# Mutating an antibody Fv against a Streptomyces DUF4279 protein

The antibody Fv covered a surface of strands and loops on a DUF4279 domain-containing protein from Streptomyces. The strands presented acidic, aromatic and aliphatic side chains, while the main loop mixed hydrophobic residues with basic ones.

Target sequence: MIEIAQITSLLGIDPDRTVAVGQVPSGSVLRKPASRNTWQIIESGDDSADVDEMLRRICGRLGPVREEIRSLRNAGCEVMVSVIQYLAAADRTGPGFSMDSATLEFISFVGAELDVDQYVIE

Starting Fv: VH: EVQLQESGPGLVKPSETLSLTCTVSGFKVKFRTLSWVRQPPGKGLEWLGVMNSNDDTVYNSVFKSRLTISKDNSKNQVSLKLSSVTAADTAVYYCARLAEFLNFYPYWGQGTLVTVSS VL: DIVLTQSPDSLAVSLGERATINCRASESLELDGTILLHWFQQKPGQPPKLLIYRGSKRMSGIPDRFSGSGSRTDFTLTISSLQAEDVAVYYCHQTKSGVQTFGGGTKVEIK

Structure prediction before any mutation:
């Protein structure tokens, strides 16, 4: 519905990753052209990375345009924050992460859903 | 805790449509990729199809004309329909969840047996 | 669709001995430097259990007697010292193509 270029223009921020309708997403298990546009900001780290810090970085990048993001959500875009953790078997204490109040306020303001996905792998 | 549970009628008459539901907890189907796999008694695993978070699907070529995968995000469910069934469709049916971006299936339901018999 | 051919169909191995299971693919299972071949163990009345992912990586909790090797079209699952609890059917599985096929299975028994 809304074009990727329109999102970039509205936010004034270059995305870290995009997938346009008709493109086969990199790393997709389906190996099939996408049926939806996707626009993403990504923070990532190694085994020592702090999820709270990465969330703060995302909020720092997107906070100035929170009104514009909210307008995209009100126009029918889905807004989501996804946390993905790959945990070593030796790290069995059940790692957690925290979010500060500014991060929570941002997520709420833009109407984002928060999704957390954790895997215990070698 | 990630859990998947298949449910369905147990018995289906030939030529009718087999309908199964995979109800999940510990994650939302809206954000995940799930596959259906079956196993006829005494036989090997047969992959049936997959649906991703964008509702895109790929089906096994053998079953493509009879197979539909759908989801209901509000109920946190993924469903399978297989039309025009025969005795060859008697199997244990599993749903499985992809480890997103790693492209393998670590999470499986316990399976549900469907018997096609008159 | 990618065909996965497992051999042998069944295998009887003495306790403590090596079990070797082969899987051959009809085309390369490598994509962008990643092997997309996985191994499952299945015991009677249970769902498949993932043992090895991406050719050689063990899932958390899998004993180190299980190892995977191979590249391109030829892959091997090895159980270095077979134990009683390893009696099961083993399947290779690929996620390189959108149609994500399984091998025919290899039944492992105690001799």
């Amino acid at each position: 519905m809304i074009e990727i270029a329109q999102i970039t223009s509205l936010l004034g921020i270059d995305p870290d990753r995009t997938v346009a309708v008709g493109q086969v997403p990199s790393g997709s298990v389906l190996r099939k052209p996408a049926s939806r546009n996707t626009w993403q900001i990504i923070e990532s780290g190694d085994d020592s990375a702090d999820v709270d810090e990465m969330l703060r970085r995302i909020c720092g990048r997107l906070g100035p345009v929170r009104e514009e993001i909210r307008s995209l959500r009100n126009a029918g875009c889905e807004v989501m924050v996804s946390v993905i953790q790959y945990l070593a078997a030796a790290d069995r204490t059940g790692p957690g992460f925290s979010m500060d109040s500014a991060t929570l306020e941002f997520i709420s303001f833009v109407g984002a859903e928060l999704d957390v996905d954790q895997y215990v792998i070698e | 805790e990630v859990q998947l549970q298949e449910s369905g009628p147990g018995l289906v008459k030939p030529s009718e449509t087999l309908s199964l539901t995979c109800t999940v907890s510990g994650f939302k189907v809206k954000f995940r990729t799930l596959s259906w796999v079956r196993q006829p008694p005494g036989k090997g695993l047969e992959w049936l199809g997959v649906m991703n978070s964008n509702d895109d699907t790929v089906y096994n070529s053998v079953f493509k004309s009879r197979l539909t995968i759908s989801k209901d995000n509000s109920k946190n469910q993924v469903s399978l329909k297989l039309s025009s069934v025969t005795a060859a469709d008697t199997a244990v049916y599993y749903c499985a969840r992809l480890a997103e971006f790693l492209n393998f299936y670590p999470y499986w339901g316990q399976g549900t047996l469907v018997t096609v018999s008159s | 669709d990618i065909v996965l051919t497992q051999s042998p169909d069944s295998l009887a191995v003495s306790l403590g001995e090596r079990a070797t299971i082969n899987c051959r693919a009809s085309e390369s299972l490598e994509l962008d430097g990643t092997i997309l071949l996985h191994w499952f163990q299945q015991k009677p009345g249970q769902p498949p259990k993932l043992l090895i992912y991406r050719g050689s990586k063990r899932m958390s909790g899998i004993p180190d007697r299980f190892s995977g090797s191979g590249s391109r079209t030829d892959f091997t699952l090895t159980i270095s010292s077979l134990q009683a609890e390893d009696v099961a059917v083993y399947y290779c599985h690929q996620t390189k193509s959108g149609v994500q096929t399984f091998g025919g299975g290899t039944k492992v028994e105690i001799k």

All structures and binding outcomes described here were computed, and none was measured. Residues are numbered sequentially along each chain, without an antibody numbering scheme.

## 1. Heavy-chain Ala99→Ile

In the starting design, heavy-chain Ala99 in CDR-H3 rested against target Tyr119. Replacing it with isoleucine was predicted to diminish binding, so the start remained the current lead. Isoleucine still touched Tyr119, but CDR-H3 lost hydrogen bonds to that residue and to the backbone of target Gly27. The larger side chain probably pushed the loop out of position.

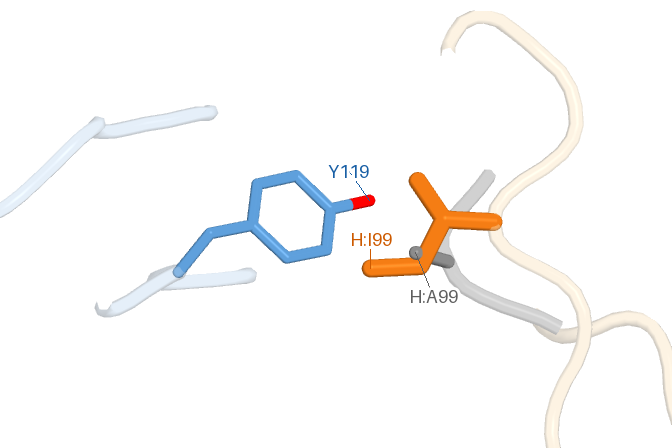
Heavy-chain Ala99→Ile beside target Tyr119, with the old side chain gray, the new one orange and the target blue. Dashes in these pictures mark polar contacts in a single prediction; only those that persist from model to model count as bonds in the text.

## 2. Light-chain Thr95→Ile

Light-chain Thr95 in CDR-L3 touched target Val29 and made a backbone hydrogen bond to target Arg31. Predicted binding was unchanged with isoleucine, and the mutant was set aside. Both contacts survived, as suits a swap between β-branched residues, although light-chain Gln100 lost touch with Val29.

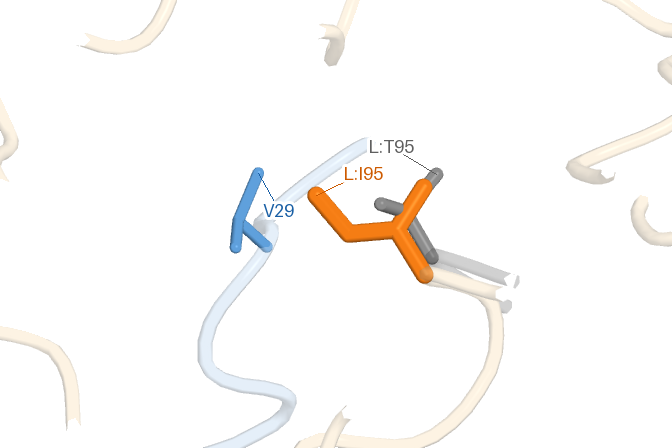
Light-chain Thr95→Ile beside target Val29.

## 3. Heavy-chain Phe31→Leu and Asn54→Thr

Heavy-chain Phe31 in CDR-H1 lay against target Met80, Glu113 and Asp115, while heavy-chain Asn54 in CDR-H2 touched target Arg36. The pair was predicted to be tolerated, without displacing the current lead. Leucine gave up the Glu113 contact, and threonine added a backbone hydrogen bond to target Ser35. Small losses and gains may have cancelled.

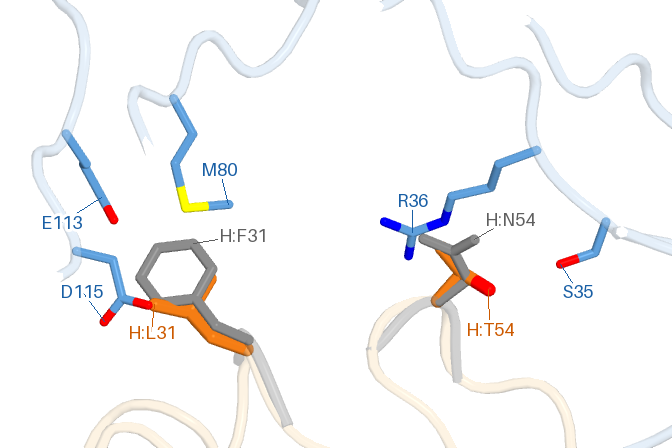
Heavy-chain Phe31→Leu and Asn54→Thr with target Ser35, Arg36, Met80, Glu113 and Asp115.

## 4. Heavy-chain Arg32→Tyr and Glu100→Pro, light-chain Met59→Leu and Thr95→Ile

Heavy-chain Arg32 formed salt bridges with target Asp115 and Asp117, and heavy-chain Glu100 made a backbone hydrogen bond to target Tyr119. Light-chain Met59 had no lasting contact, while light-chain Thr95 met target Val29 and Arg31. Together the mutations were predicted to boost binding, and this mutant became the current lead.

Tyrosine lay against both aspartates and hydrogen-bonded to Asp115. Proline touched target Ile84 and made a backbone hydrogen bond to target Tyr86, while heavy-chain Phe104 and Pro106 gained contacts with target Tyr86 and Tyr119, respectively. Proline may have stiffened CDR-H3 in a better-fitting shape, but no single mutation could be credited.

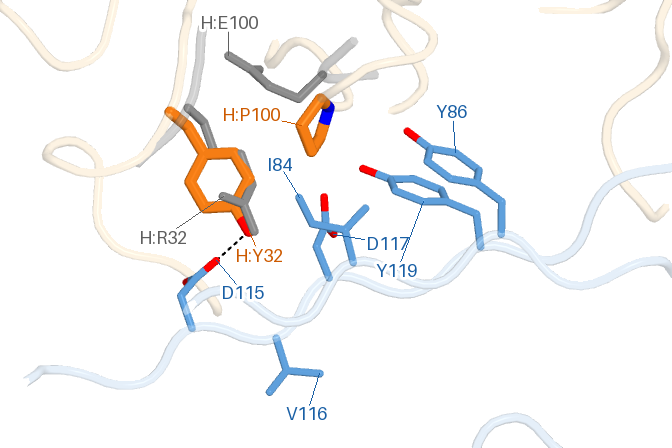
Heavy-chain Arg32→Tyr and Glu100→Pro with target Ile84, Tyr86, Asp115, Asp117 and Tyr119.

## 5. Heavy-chain Phe31→Tyr

The ring of heavy-chain Phe31 still covered target Met80, Glu113 and Asp115. Adding a hydroxyl left predicted binding essentially unchanged, and the current lead stood. Tyrosine kept those contacts and hydrogen-bonded to Glu113, perhaps only replacing a bond to water.

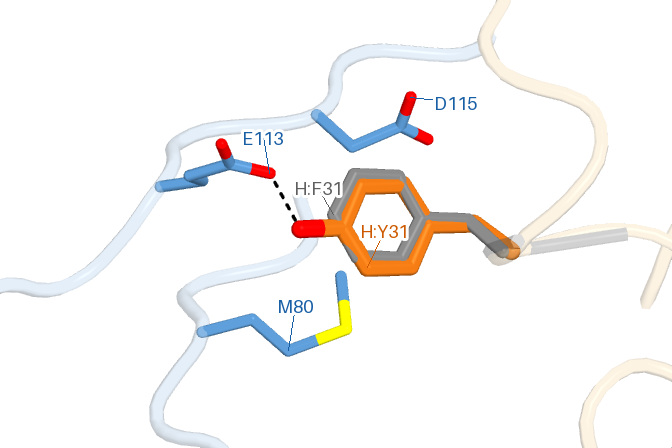
Heavy-chain Phe31→Tyr with target Met80, Glu113 and Asp115.

## 6. Heavy-chain Phe101→Leu

Heavy-chain Phe101 in CDR-H3 leaned on target Ile84. Leucine was predicted to be advantageous and entered the current lead. It touched the same residue, so the contacts did not explain the gain. A smaller aliphatic side chain may simply have fitted more comfortably.

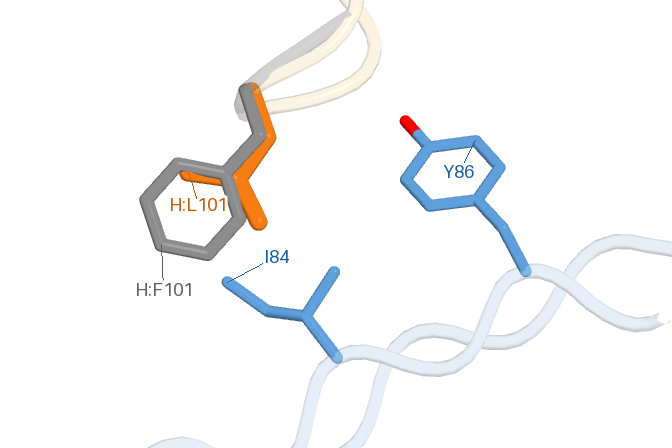
Heavy-chain Phe101→Leu with target Ile84 and Tyr86.

## 7. Heavy-chain Asp55→Gly

Heavy-chain Asp55 in CDR-H2 had no consistent partner on the target. Glycine was predicted to be tolerated but was not carried forward. It found no partner either, suggesting that this position contributed little to the interface.

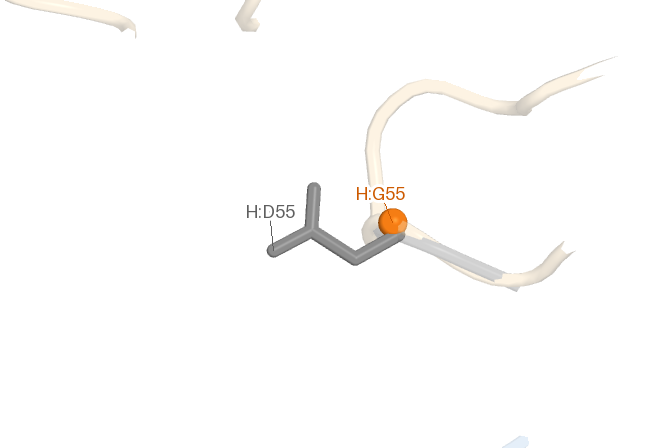
Heavy-chain Asp55→Gly, with no target residue near enough to draw.

## 8. Heavy-chain Ala99→Trp and Asn103→Tyr

Heavy-chain Ala99 touched target Tyr119, while heavy-chain Asn103 touched target Val29 and hydrogen-bonded to the backbone of target Gly27. Predicted binding was greatly reduced, and the mutant was dropped. Tyrosine kept the Gly27 bond, and tryptophan spread across target Asp117, Gln118 and Tyr119. However, heavy-chain Pro100 lost target Ile84 and Tyr86, and heavy-chain Arg97 lost its bond to Tyr119. The added bulk probably won contacts at its neighbours' expense.

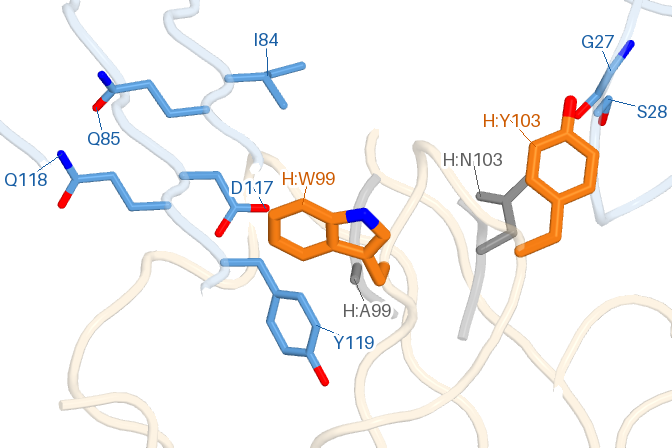
Heavy-chain Ala99→Trp and Asn103→Tyr with target Gly27, Ile84, Asp117, Gln118 and Tyr119.

## 9. Heavy-chain Thr57→Asp and light-chain Leu59→Glu

Heavy-chain Thr57 made a backbone hydrogen bond to target Lys32, and light-chain Leu59 in CDR-L2 grazed target Val120, Ile121 and Glu122. The acidic pair was predicted to be damaging and was not kept. Aspartate gained a salt bridge to Lys32, but light-chain Arg58 and Ser60 lost their backbone pairing with target Glu122 and Val120. Repulsion between the new glutamate and Glu122 may have loosened that edge.

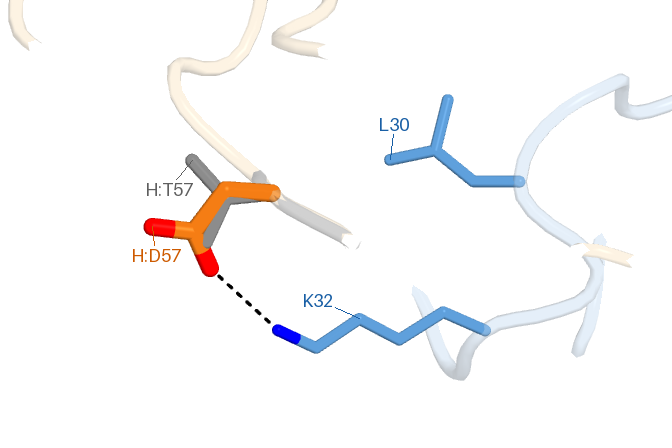
Heavy-chain Thr57→Asp with target Leu30 and Lys32.

## 10. Heavy-chain Asn52→Asp and Thr57→Tyr

In CDR-H2, heavy-chain Asn52 rested on target Leu30, and heavy-chain Thr57 held its backbone bond to target Lys32. Predicted binding was improved, making this mutant the current lead. Both contacts persisted, and heavy-chain Asp56 settled against target Ser35. Extra negative charge may have suited this basic loop, though no new salt bridge appeared and neither mutation was tested alone.

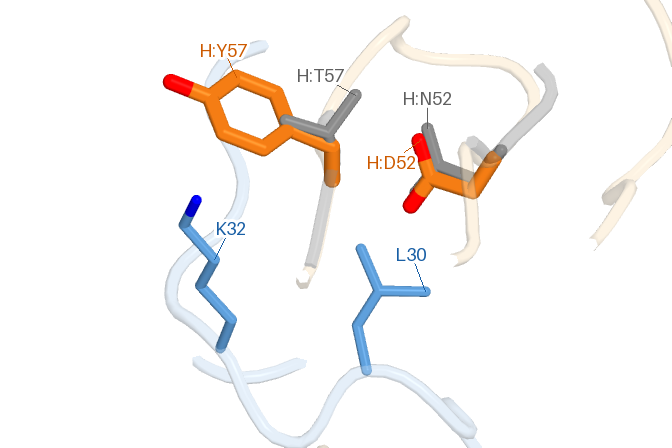
Heavy-chain Asn52→Asp and Thr57→Tyr with target Leu30 and Lys32.

## 11. Heavy-chain Phe31→Tyr and Leu102→Tyr

Heavy-chain Phe31 contacted target Met80, Glu113 and Asp115, and heavy-chain Leu102 contacted target Tyr86. With tyrosine at both positions, predicted binding was about the same, so the current lead stayed. Heavy-chain Tyr102 kept the Tyr86 contact. Heavy-chain Tyr31 hydrogen-bonded to Glu113 while heavy-chain Lys30 lost its salt bridge there, possibly an even trade.

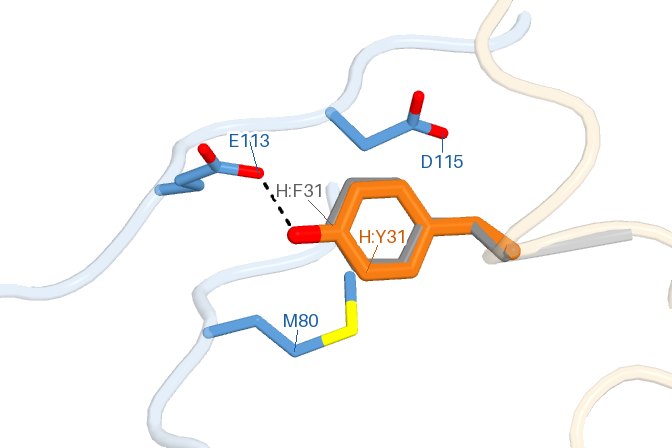
Heavy-chain Phe31→Tyr beside target Met80, Glu113 and Asp115.

## 12. Heavy-chain Tyr32→Pro, Asp56→Glu and Ala99→Asp, light-chain Ile95→Ser

On the heavy chain, Tyr32 engaged target Asp115 and Asp117, Asp56 engaged target Ala34 and Ser35, and Ala99 touched target Tyr119. Light-chain Ile95 met target Val29 and Arg31. This combination was predicted to diminish binding sharply and was discarded. The Fv could not be placed reliably, leaving its contacts unknown. Losing the tyrosine and putting a carboxylate near the acidic strand were plausible causes.

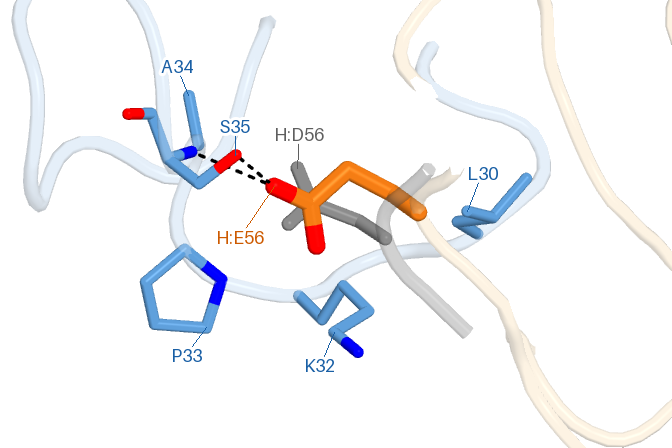
Heavy-chain Asp56→Glu with target Leu30, Lys32, Pro33, Ala34 and Ser35.

## 13. Heavy-chain Thr33→Phe and Ala99→Leu, light-chain Leu36→Ile and Tyr53→Leu

Heavy-chain Thr33 and light-chain Leu36 only brushed target Val29 and Arg31, respectively. Heavy-chain Ala99 touched target Tyr119, and light-chain Tyr53, a framework residue, touched target Ile121. The mutations were predicted to be severely damaging, and none was retained. No dependable model of the complex emerged, so crowding by the larger heavy-chain residues remained a guess.

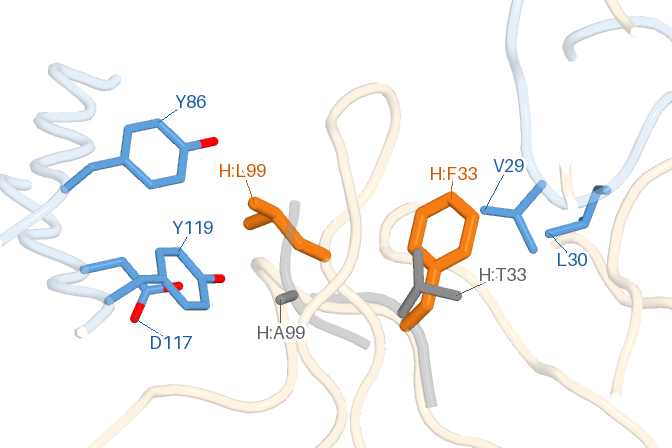
Heavy-chain Thr33→Phe and Ala99→Leu with target Val29, Leu30, Tyr86, Asp117 and Tyr119.

## 14. Heavy-chain Tyr57→Trp, Leu98→Tyr and Ala99→Leu, light-chain Gly98→Trp

Heavy-chain Tyr57, Leu98 and Ala99 contacted target Lys32, Val29 and Tyr119, respectively, while light-chain Gly98 skimmed target Val29 through Arg31. Predicted binding was much reduced, and the current lead held. The light-chain tryptophan lay along target Leu30 through Lys32, and the new leucine reached target Tyr86. Yet heavy-chain Arg97 lost its bond to Tyr119 and heavy-chain Pro100 left target Ile84. These losses echoed mutant 8, suggesting crowding at heavy-chain position 99 without isolating it.

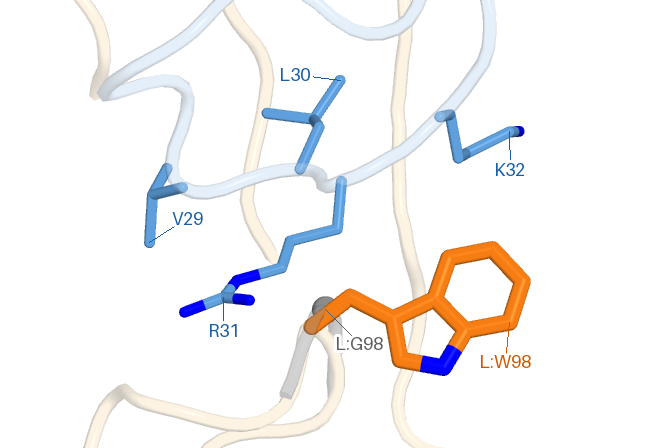
Light-chain Gly98→Trp with target Val29, Leu30, Arg31 and Lys32.

## 15. Heavy-chain Asn54→Ser and Arg97→Tyr

Heavy-chain Asn54 touched target Arg36, and heavy-chain Arg97 in CDR-H3 formed a salt bridge with target Asp117 and a hydrogen bond with target Tyr119. The pair was predicted to diminish binding greatly and was rejected. Serine kept the Arg36 contact, and tyrosine hydrogen-bonded to both of arginine's partners, but heavy-chain Asn103 lost its bond to target Gly27. The likeliest cause was that neutral tyrosine could not balance the charge of Asp117.

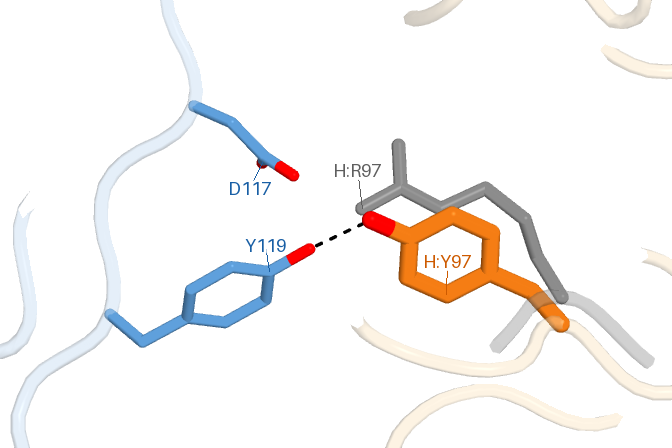
Heavy-chain Arg97→Tyr with target Asp117 and Tyr119.

## The final design and what the predictions favored

Mutant 10 was the best design overall, with predicted binding greatly improved over the start and a confidently modelled interface. It carried heavy-chain Arg32→Tyr, Asn52→Asp, Thr57→Tyr, Glu100→Pro and Phe101→Leu, plus light-chain Met59→Leu and Thr95→Ile.

Final Fv: VH: EVQLQESGPGLVKPSETLSLTCTVSGFKVKFYTLSWVRQPPGKGLEWLGVMDSNDDYVYNSVFKSRLTISKDNSKNQVSLKLSSVTAADTAVYYCARLAPLLNFYPYWGQGTLVTVSS VL: DIVLTQSPDSLAVSLGERATINCRASESLELDGTILLHWFQQKPGQPPKLLIYRGSKRLSGIPDRFSGSGSRTDFTLTISSLQAEDVAVYYCHQIKSGVQTFGGGTKVEIK

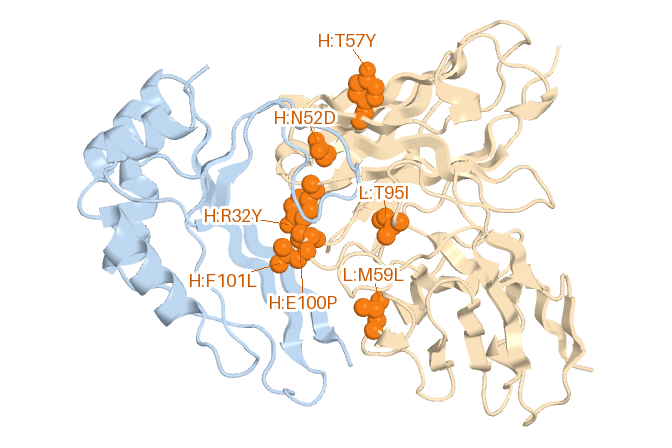
The final complex, with the target pale blue, the Fv pale orange and side chains that differ from the start as orange spheres.

Along the target's acidic strand, the predictions favored heavy-chain Arg97 paired with target Asp117, and heavy-chain Tyr32, introduced alongside other mutations, against target Asp115. Over target Ile84, Tyr86 and Tyr119, they favored compact nonpolar heavy-chain residues: alanine at 99, proline at 100 and leucine at 101. On the target's loop, the preferred design covered Val29 and Leu30 with hydrophobic side chains and made backbone hydrogen bonds to Arg31 and Lys32, with heavy-chain Asp52 and Tyr57 favored as a pair. Heavy-chain positions 31, 55 and 102 accepted the substitutions tried.

The predictions argued against enlarging heavy-chain Ala99, since every mutant that did so fared worse. On the weaker evidence of combined mutations, they also disfavored removing the charge of heavy-chain Arg97 or placing an acid at light-chain position 59, near target Glu122. Added bulk was not favored when its new contacts came at the cost of existing CDR-H3 hydrogen bonds.